# Fitting an antibody Fv to a Helicobacter suis hydrogenase expression/formation protein

This site on the hydrogenase expression/formation protein of Helicobacter suis posed a mixed chemical problem. Its strands and helical surface carried greasy side chains among lysines and glutamates, so a binder had to cover hydrocarbon without stranding charges away from water. All the structures and binding outcomes here were predicted, and none was measured.

Target: MCLAIPSKVIALKDNVAILETMGVQREASLDLMEEEVKVGDFVLLHIGFVVSKIDTADALESLKLYAQMIANMGDDA

Starting Fv: VH: QVKLQQSGAEFVKAGASVKLSCKTSGYSFSLLPLHWVKQSPGQGLEWIGEIIIKFDETNYNQKFKGKATLTVDKSSSTAYMHLNSLTSEDSAVYYCTSIDLIPSSWGQGTTVTVSS VL: DIELTQSPLSLPVSLGDQASISCTSSQSLLDSNGMNQLHWYLQKPGQSPKLLIYTVSYRASGVPDRFSGSGSGTDFTLKISRVEAADLGIYFCSQSVEKPYTFGGGTKLEIK

Predicted complex (target, then binder):
């Protein structure tokens, strides 16, 4: 099962966001977004683009569960 | 995992300047918003500012404008903080940190001791 | 600037005690998404600060569940249900709702 992992917006300038997902930073375009994105928001990324904004509480709970699943596997991948 | 390696302790006279370094290793230096924090004895932690290389952007706490200058050397993946016109109030431990990350990474700190 | 006030400044405990640390902000830490951007750090002797709790109540990776955070708006609490030697050090709250980021003055958790 392929789970979408929320990314945190850690910096913005113009239509470019710097995102952080579980320790990994990447950049993405906001050109597809219809709503305003702010630093601290959680978003979904698709092939270099931010495609949606996620409820912060839902994102944080999802990341908490995902971190637990990784820890229970015994090996980090 | 971002690792932040800071320069060694500095012992300087009041009125002098000092340049502290923070070498990053691991992931993408240009995408890492890098912050600096001052820890004074008895005053706790104070945010100095940040530099975001990808955006060529530097933001300072107003308290440290004119005192601190943040720069980078992309070729060595090293960030610098220049502190000028040092006084005894500048004696502190200075950290570079990726405070926006979960979990954050912090350098080991650089102690600056200013003598009269 | 948002001012964060911690209480107490020093908290002497015996190992196994429950500990409670307060952080009060000069203004609401609620962001535009309805989340309070209040975080807790522990600085053990001789070490850099380390993130314990982010966004009020979320434990950072590797932080045991005897650490819990609560609160909203301007009043926040960190609780340690059973203090261990590894928990000793200085606790800081911090806010990231607006720049400059600010920190509480610290609470030193120490042995009686």
């Amino acid at each position: 099962m392929c789970l979408a992992i929320p990314s945190k917006v850690i910096a913005l300038k113009d239509n470019v966001a710097i995102l952080e997902t579980m320790g990994v930073q990447r950049e993405a375009s906001l050109d597809l977004m219809e709503e305003e994105v702010k630093v601290g928001d959680f978003v979904l990324l698709h092939i270099g683009f931010v495609v949606s904004k996620i409820d912060t509480a839902d994102a944080l709970e999802s990341l908490k569960l995902y971190a637990q699943m990784i820890a229970n596997m015994g090996d980090d991948a | 995992q971002v690792k932040l390696q800071q320069s060694g302790a500095e012992f300087v006279k009041a009125g002098a300047s000092v340049k502290l370094s923070c070498k990053t290793s691991g992931y993408s230096f240009s995408l890492l918003p890098l912050h600096w924090v001052k820890q004074s004895p008895g005053q706790g932690l104070e945010w100095i500012g940040e530099i975001i290389i990808k955006f060529d952007e530097t933001n300072y706490n107003q308290k440290f404008k004119g005192k601190a200058t943040l720069t980078v050397d992309k070729s060595s993946s090293t960030a610098y903080m220049h502190l000028n016109s040092l006084t005894s109030e500048d004696s502190a431990v200075y950290y570079c940190t990726s405070i926006d990350l979960i979990p954050s990474s912090w350098g080991q700190g650089t102690t600056v001791t200013v003598s009269s | 600037d948002i001012e964060l006030t911690q209480s107490p400044l020093s908290l002497p405990v015996s190992l196994g005690d429950q500990a409670s640390i307060s952080c009060t902000s000069s203004q609401s830490l609620l962001d535009s998404n309805g989340m309070n951007q209040l975080h807790w750090y522990l600085q053990k002797p001789g070490q850099s600060p380390k993130l314990l709790i982010y966004t009020v109540s979320y434990r950072a990776s590797g932080v045991p569940d005897r650490f819990s955070g609560s609160g909203s708006g301007t009043d926040f609490t960190l609780k340690i249900s059973r203090v261990e030697a590894a928990d000793l050090g200085i606790y800081f709250c911090s806010q990231s709702v607006e720049k400059p980021y600010t920190f509480g003055g610290g609470t030193k958790l120490e042995i009686k």

Numbering is sequential along each chain. Binder residues are marked HC (heavy chain) or LC (light chain), and unmarked residues belong to the target. Each mutant was built on the best design so far, the baseline.

## HC L32G, HC F55I and LC Y54M

HC Phe55 in CDR-H2 covered Ala11, Leu12, Lys13, Val16 and Ile18. HC Leu32 grazed Gln25, and framework LC Tyr54 grazed Leu60. With these mutations, the predicted verdict was impaired binding. No reliable pose emerged, so losing the broad aromatic contact was only one possible cause.

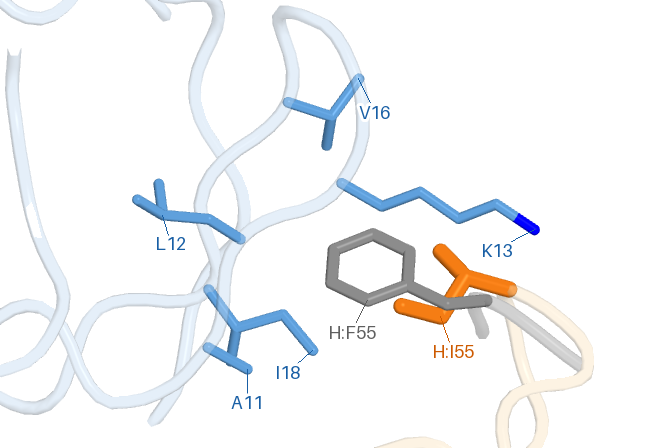
HC F55I overlaid on the baseline pose near Ala11, Lys13 and Ile18, with the old side chain gray, the new orange and target residues blue. Only one of the repeated predictions is pictured each time, with dashes for its possible hydrogen bonds; the text follows the consensus of the predictions, so the two can differ.

## HC D100Y and HC P103Y

In CDR-H3, HC Asp100 touched Ile10 and made a backbone hydrogen bond with Lys8, while HC Pro103 had no steady partner. The modelled interaction benefited, and this became the baseline. HC Tyr100 only brushed Lys8, but HC Tyr103 lay against Met22 and Gly23, and both it and HC Ile102 formed backbone hydrogen bonds with Glu20. Proline lacks an amide hydrogen, so replacing it plausibly helped the loop pair with the target.

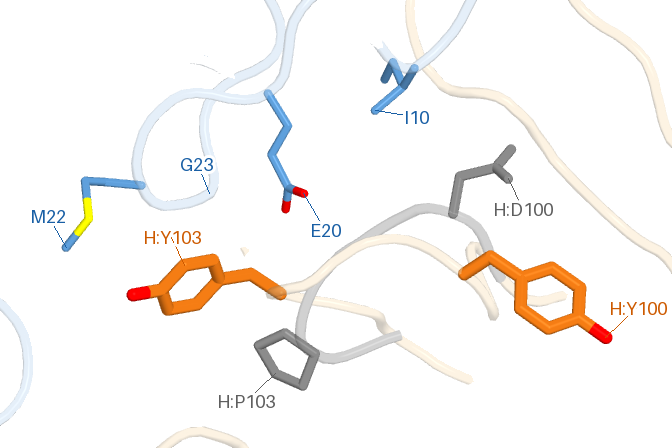
HC P103Y and HC D100Y beside Ile10, Glu20, Met22 and Gly23.

## HC P33V, HC K54Y and HC I102L

HC Pro33 rested on Ile10, HC Lys54 touched Ile18 and salt-bridged Glu27, and HC Ile102 met Lys8, Phe42 and Glu20. The computed effect was favorable, and all three were kept. HC Tyr54 spread across Val16, Ile18 and Glu27, HC Leu102 retained Phe42 and Glu20, and HC Val33 made only light contact. HC Glu57 also gained a salt bridge to Lys13. Wider nonpolar coverage may have helped, though no mutation was isolated.

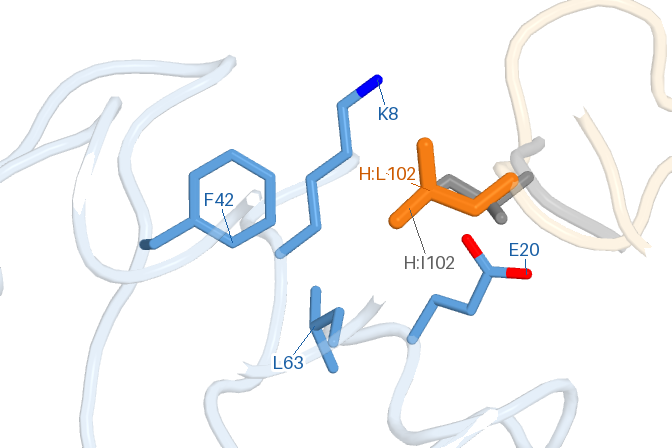
HC I102L among Lys8, Glu20, Phe42 and Leu63.

## HC L31N and LC S96T

HC Leu31 in CDR-H1 lay against Ile18, Gln25 and Arg26, whereas LC Ser96 had no lasting contact. Together, the mutations impaired predicted binding and were dropped. HC Asn31 no longer reached Ile18, LC Thr96 found no partner, and HC Tyr100 lost a backbone bond to Lys8. Those losses may have outweighed new packing at Ile10 and Ala11.

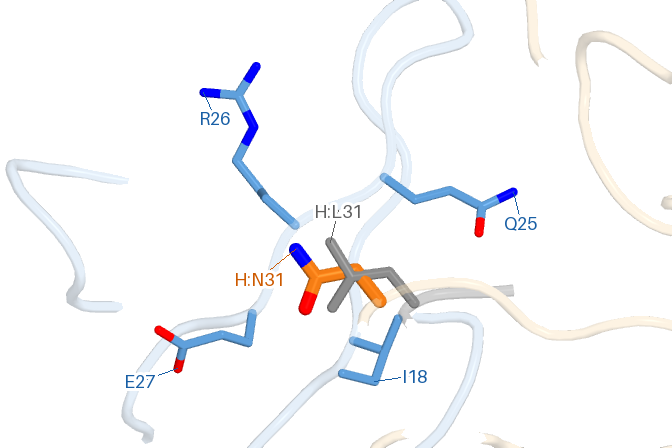
HC L31N with Ile18, Gln25, Arg26 and Glu27.

## HC S28T and LC Y54L

HC Ser28 made no consistent contact, while LC Tyr54 leaned on the helical Leu60. The predicted outcome for engagement was a loss, so the baseline stood. HC Thr28 stayed unengaged and LC Leu54 scarcely reached Leu60. The hydrogen bond from LC Tyr58 to Glu61 and the Lys13 salt bridge disappeared, and LC Arg59 approached the like-charged Lys64. The framework tyrosine may have helped position the light chain.

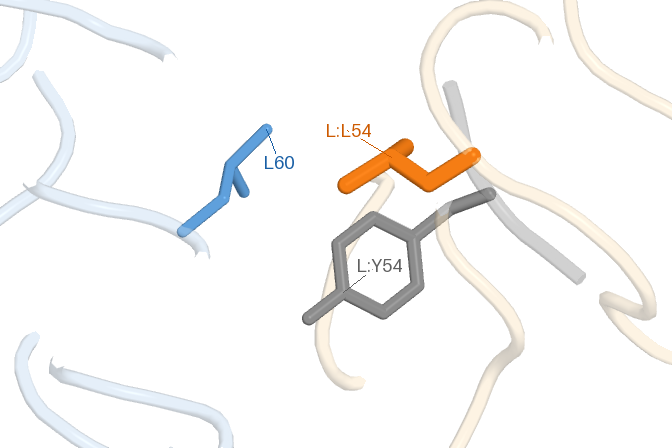
LC Y54L next to Leu60.

## HC L31N, HC S104P and LC M35Q

HC Leu31 still touched Ile18, Gln25 and Arg26, HC Ser104 had no steady partner, and LC Met35 met Thr56. Once mutated, the binder was expected to grip more tightly, and it became the baseline. HC Asn31 now hydrogen-bonded to Glu27, HC Val33 gained a backbone bond with Gln25, and LC Gln35 reached both Thr56 and Leu60. HC Pro104 may have stiffened its loop without engaging the target. HC L31N had also appeared in a losing mutant, so its value probably depended on its companions, or they supplied the gain.

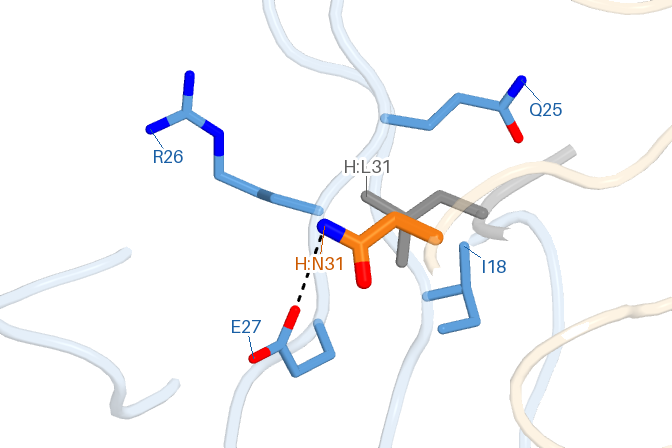
HC L31N shown against Ile18, Gln25, Arg26 and Glu27.

## HC L32E and HC Y100P

HC Leu32 rested against Gln25, and HC Tyr100 skimmed Lys8. The predicted verdict was essentially no change, and the baseline stayed. HC Glu32 hydrogen-bonded to Gln25, while HC Pro100 skimmed Lys8 as before. A polar contact apparently substituted for packing, and the tyrosine had little contact to lose.

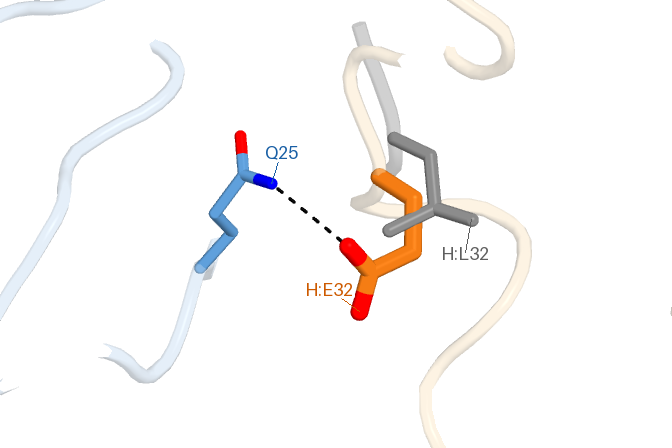
HC L32E beside Gln25.

## HC F55Y and LC Y58M

HC Phe55 occupied the patch around Ala11, Val16 and Ile18, while LC Tyr58 in CDR-L2 touched Leu60 and hydrogen-bonded to Glu61. The modelled interaction suffered badly, leaving no trustworthy pose. An added hydroxyl might have fitted the nonpolar patch poorly, and methionine could not donate tyrosine's side-chain hydrogen bond, but neither explanation could be checked.

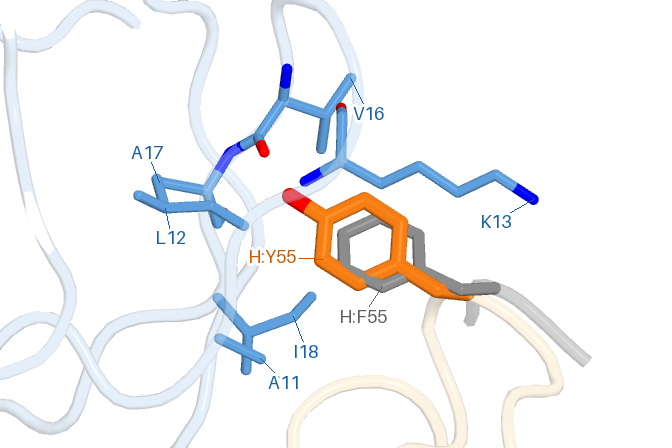
HC F55Y superimposed on the baseline pose near Ala11, Val16, Ala17 and Ile18.

## HC F55Y, LC Q35T and LC Y58K

HC Phe55 held the same patch, LC Gln35 spanned Thr56 and Leu60, and LC Tyr58 engaged Leu60 and Glu61. The computed effect was strongly unfavorable, again without a dependable pose. This mutant and the previous one both replaced HC Phe55 and LC Tyr58, suggesting that at least one mattered greatly without showing which.

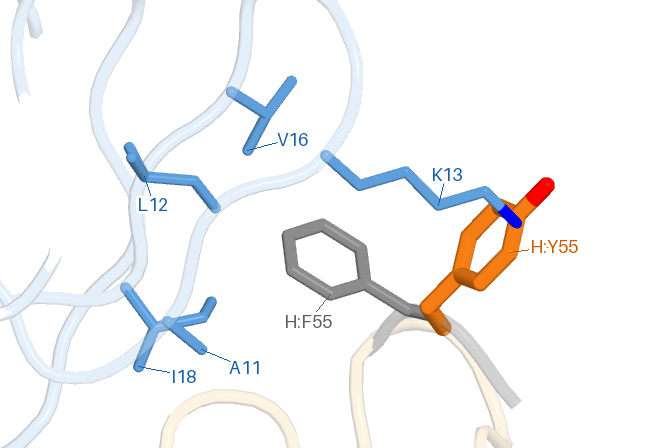
HC F55Y laid over the baseline pose at Ala11, Leu12, Lys13, Val16 and Ile18.

## HC L101N and HC L102F

HC Leu101 contacted Ile10, Glu20 and Gln25, and HC Leu102 sat among Lys8, Glu20 and Phe42. In this binder, the pair impaired predicted binding and was discarded. HC Asn101 kept only Glu20. HC Phe102 reached Leu60 and Leu63 but left Lys8, and the HC Val33 bond to Gln25 vanished. The ring's extra reach seemingly failed to repay the lost leucine packing.

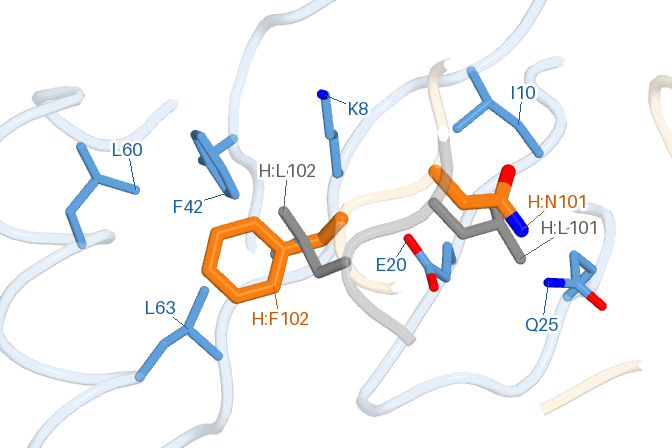
HC L102F and HC L101N amid Lys8, Ile10, Glu20, Gln25, Phe42, Leu60 and Leu63.

## HC N31L, HC L102T and HC Y103P

HC Asn31 engaged Arg26 and Glu27. HC Leu102 touched Lys8 and Phe42, HC Tyr103 covered Met22 and Gly23, and both made backbone bonds with Glu20. The predicted outcome was a large loss. HC Leu31 gave up the Glu27 bond, HC Thr102 added a bond to Glu20 but shed its packing, and HC Pro103 disengaged. Stripping these CDR-H3 contacts probably cost more than an extra hydrogen bond could return.

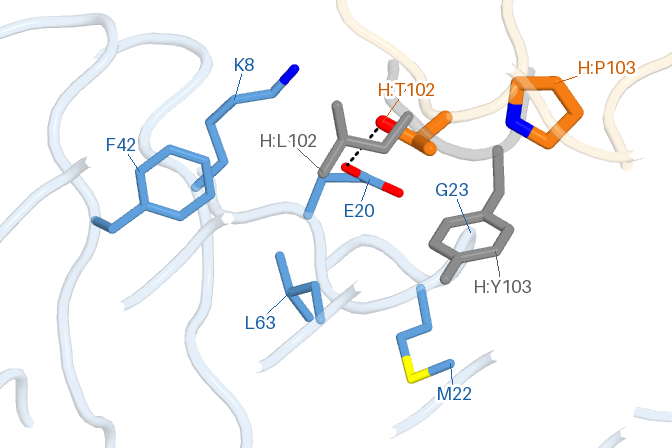
HC L102T and HC Y103P near Lys8, Glu20, Met22, Gly23 and Phe42.

## HC Y54G and LC Y58W

HC Tyr54 covered Val16, Ile18 and Glu27, and LC Tyr58 held Leu60 and Glu61. With both replaced, the binder was expected to grip more loosely than the baseline. HC Gly54 had no stable contact. LC Trp58 stayed on Leu60 and bonded to its backbone, but lost Glu61. Either the vacated patch or the bulkier ring could have been responsible.

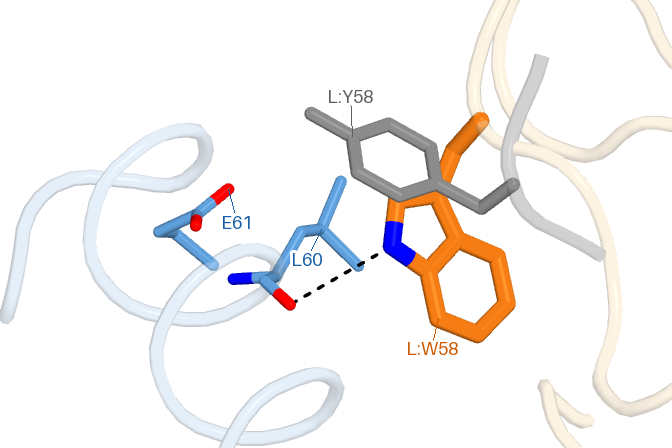
LC Y58W alongside Leu60 and Glu61.

## HC V33H, HC L102V and LC N33Y

HC Val33 touched Ile10 and bonded with Gln25, and HC Leu102 met Lys8, Glu20 and Phe42. LC Asn33 in CDR-L1 hydrogen-bonded to Asp41 and touched Thr56. The predicted verdict was severe impairment, and the mutant could not be placed with confidence. Crowding by the two enlarged side chains was plausible, as was lost reach from the shorter valine.

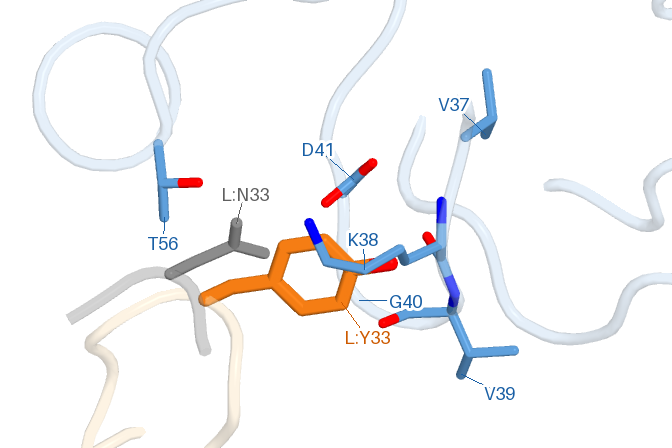
LC N33Y overlaid on the baseline pose near Lys38, Gly40, Asp41 and Thr56.

## HC Y54V and HC Y103M

HC Tyr54 lay across Val16, Ile18 and Glu27, while HC Tyr103 engaged Glu20, Met22 and Gly23. The modelled interaction suffered, and neither mutation was kept. HC Met103 preserved the tyrosine's contacts, but HC Val54 reached only Ile18. That pointed to the short valine as the likelier liability, without clearing methionine.

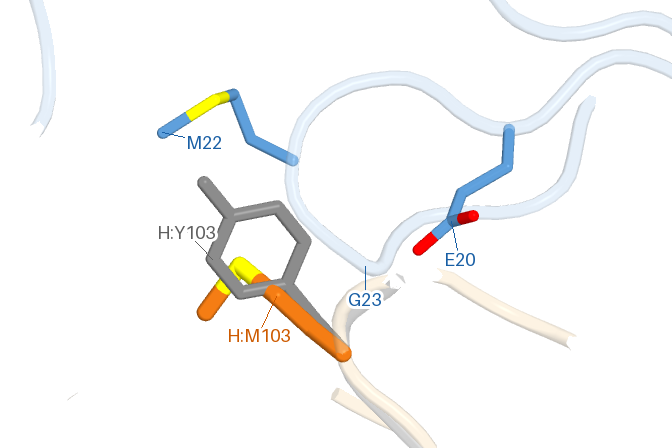
HC Y103M with Glu20, Met22 and Gly23.

## HC Y54R and LC S96T

HC Tyr54 again started on Val16, Ile18 and Glu27, and LC Ser96 had no regular partner. The computed effect was favorable, making this the baseline. HC Arg54 packed against Ile18 and Glu27 and salt-bridged the latter, while HC Tyr100 settled onto Lys8 and Ile10. LC Thr96 remained unengaged. Arginine, offering a long aliphatic stem and a complementary charge, was the likelier contributor, although it was not tested alone.

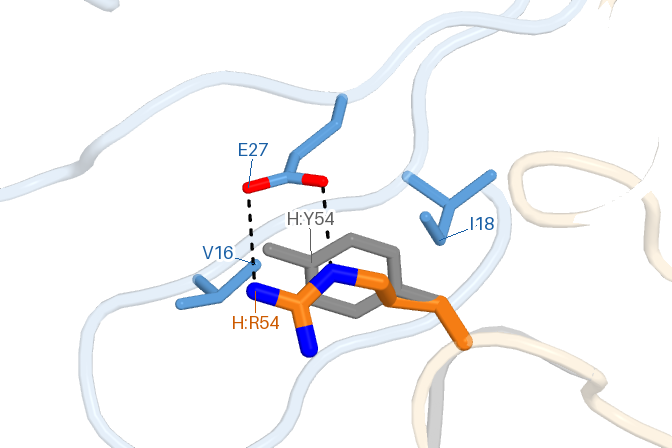
HC Y54R beside Val16, Ile18 and Glu27.

## HC V33F, HC F55L and HC Y103K

HC Val33 met Ile10 and Gln25, HC Phe55 covered the patch around Ala11 and Ile18, and HC Tyr103 engaged Glu20, Met22 and Gly23. Together, these mutations greatly impaired predicted binding and were rejected. No credible pose remained to explain why. Every mutant replacing HC Phe55 had ended that way, which suggested a need for its ring, though each carried other mutations.

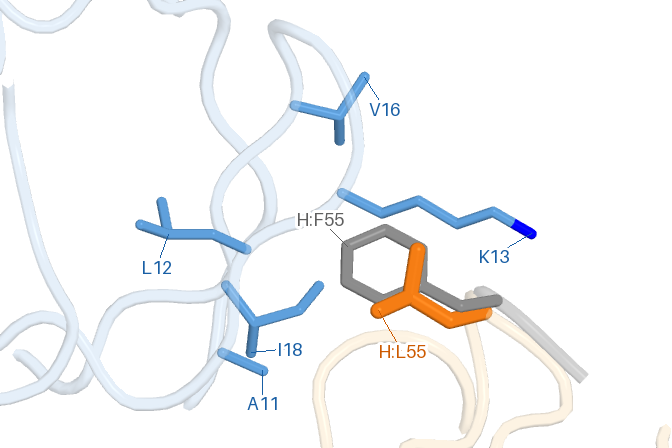
HC F55L superimposed on the baseline pose at Ala11, Leu12, Lys13, Val16 and Ile18.

## What the target wanted from a binder

The best design was the mutant that added HC Y54R and LC S96T, and it was predicted to bind far better than the start. Overall it carried HC L31N, P33V, K54R, D100Y, I102L, P103Y and S104P, plus LC M35Q and S96T.

Final Fv: VH: QVKLQQSGAEFVKAGASVKLSCKTSGYSFSNLVLHWVKQSPGQGLEWIGEIIIRFDETNYNQKFKGKATLTVDKSSSTAYMHLNSLTSEDSAVYYCTSIYLLYPSWGQGTTVTVSS VL: DIELTQSPLSLPVSLGDQASISCTSSQSLLDSNGQNQLHWYLQKPGQSPKLLIYTVSYRASGVPDRFSGSGSGTDFTLKISRVEAADLGIYFCSQTVEKPYTFGGGTKLEIK

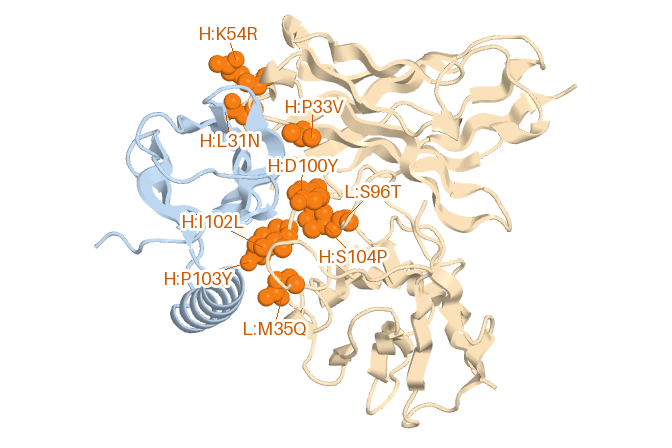
The whole final complex, with the target pale blue, the binder pale orange and side chains that differ from the start as orange spheres.

The predictions favored a CDR-H3 that made backbone hydrogen bonds with Glu20 and surrounded them with substantial nonpolar side chains: HC Leu101 on Ile10, HC Leu102 on Lys8 and Phe42, and HC Tyr103 on Met22 and Gly23. In CDR-H2, they favored HC Phe55 over the strand patch, beside a residue long enough to reach both Ile18 and Glu27, with HC Arg54 in the best combination. Compact HC Val33 linked Ile10 and Gln25.

On the light chain, the favored designs kept LC Asn33 bonded to Asp41, LC Gln35 against Thr56 and Leu60, and LC Tyr54 and LC Tyr58 by the helix, the latter bonding to Glu61.

The predictions argued against replacing HC Phe55 or those light-chain tyrosines, and against proline at HC 103, short residues at HC 54, small or polar residues at HC 101 and HC 102, and bulky rings at HC 33 or LC 33. Because the mutations always came in groups, each of these preferences remained an inference.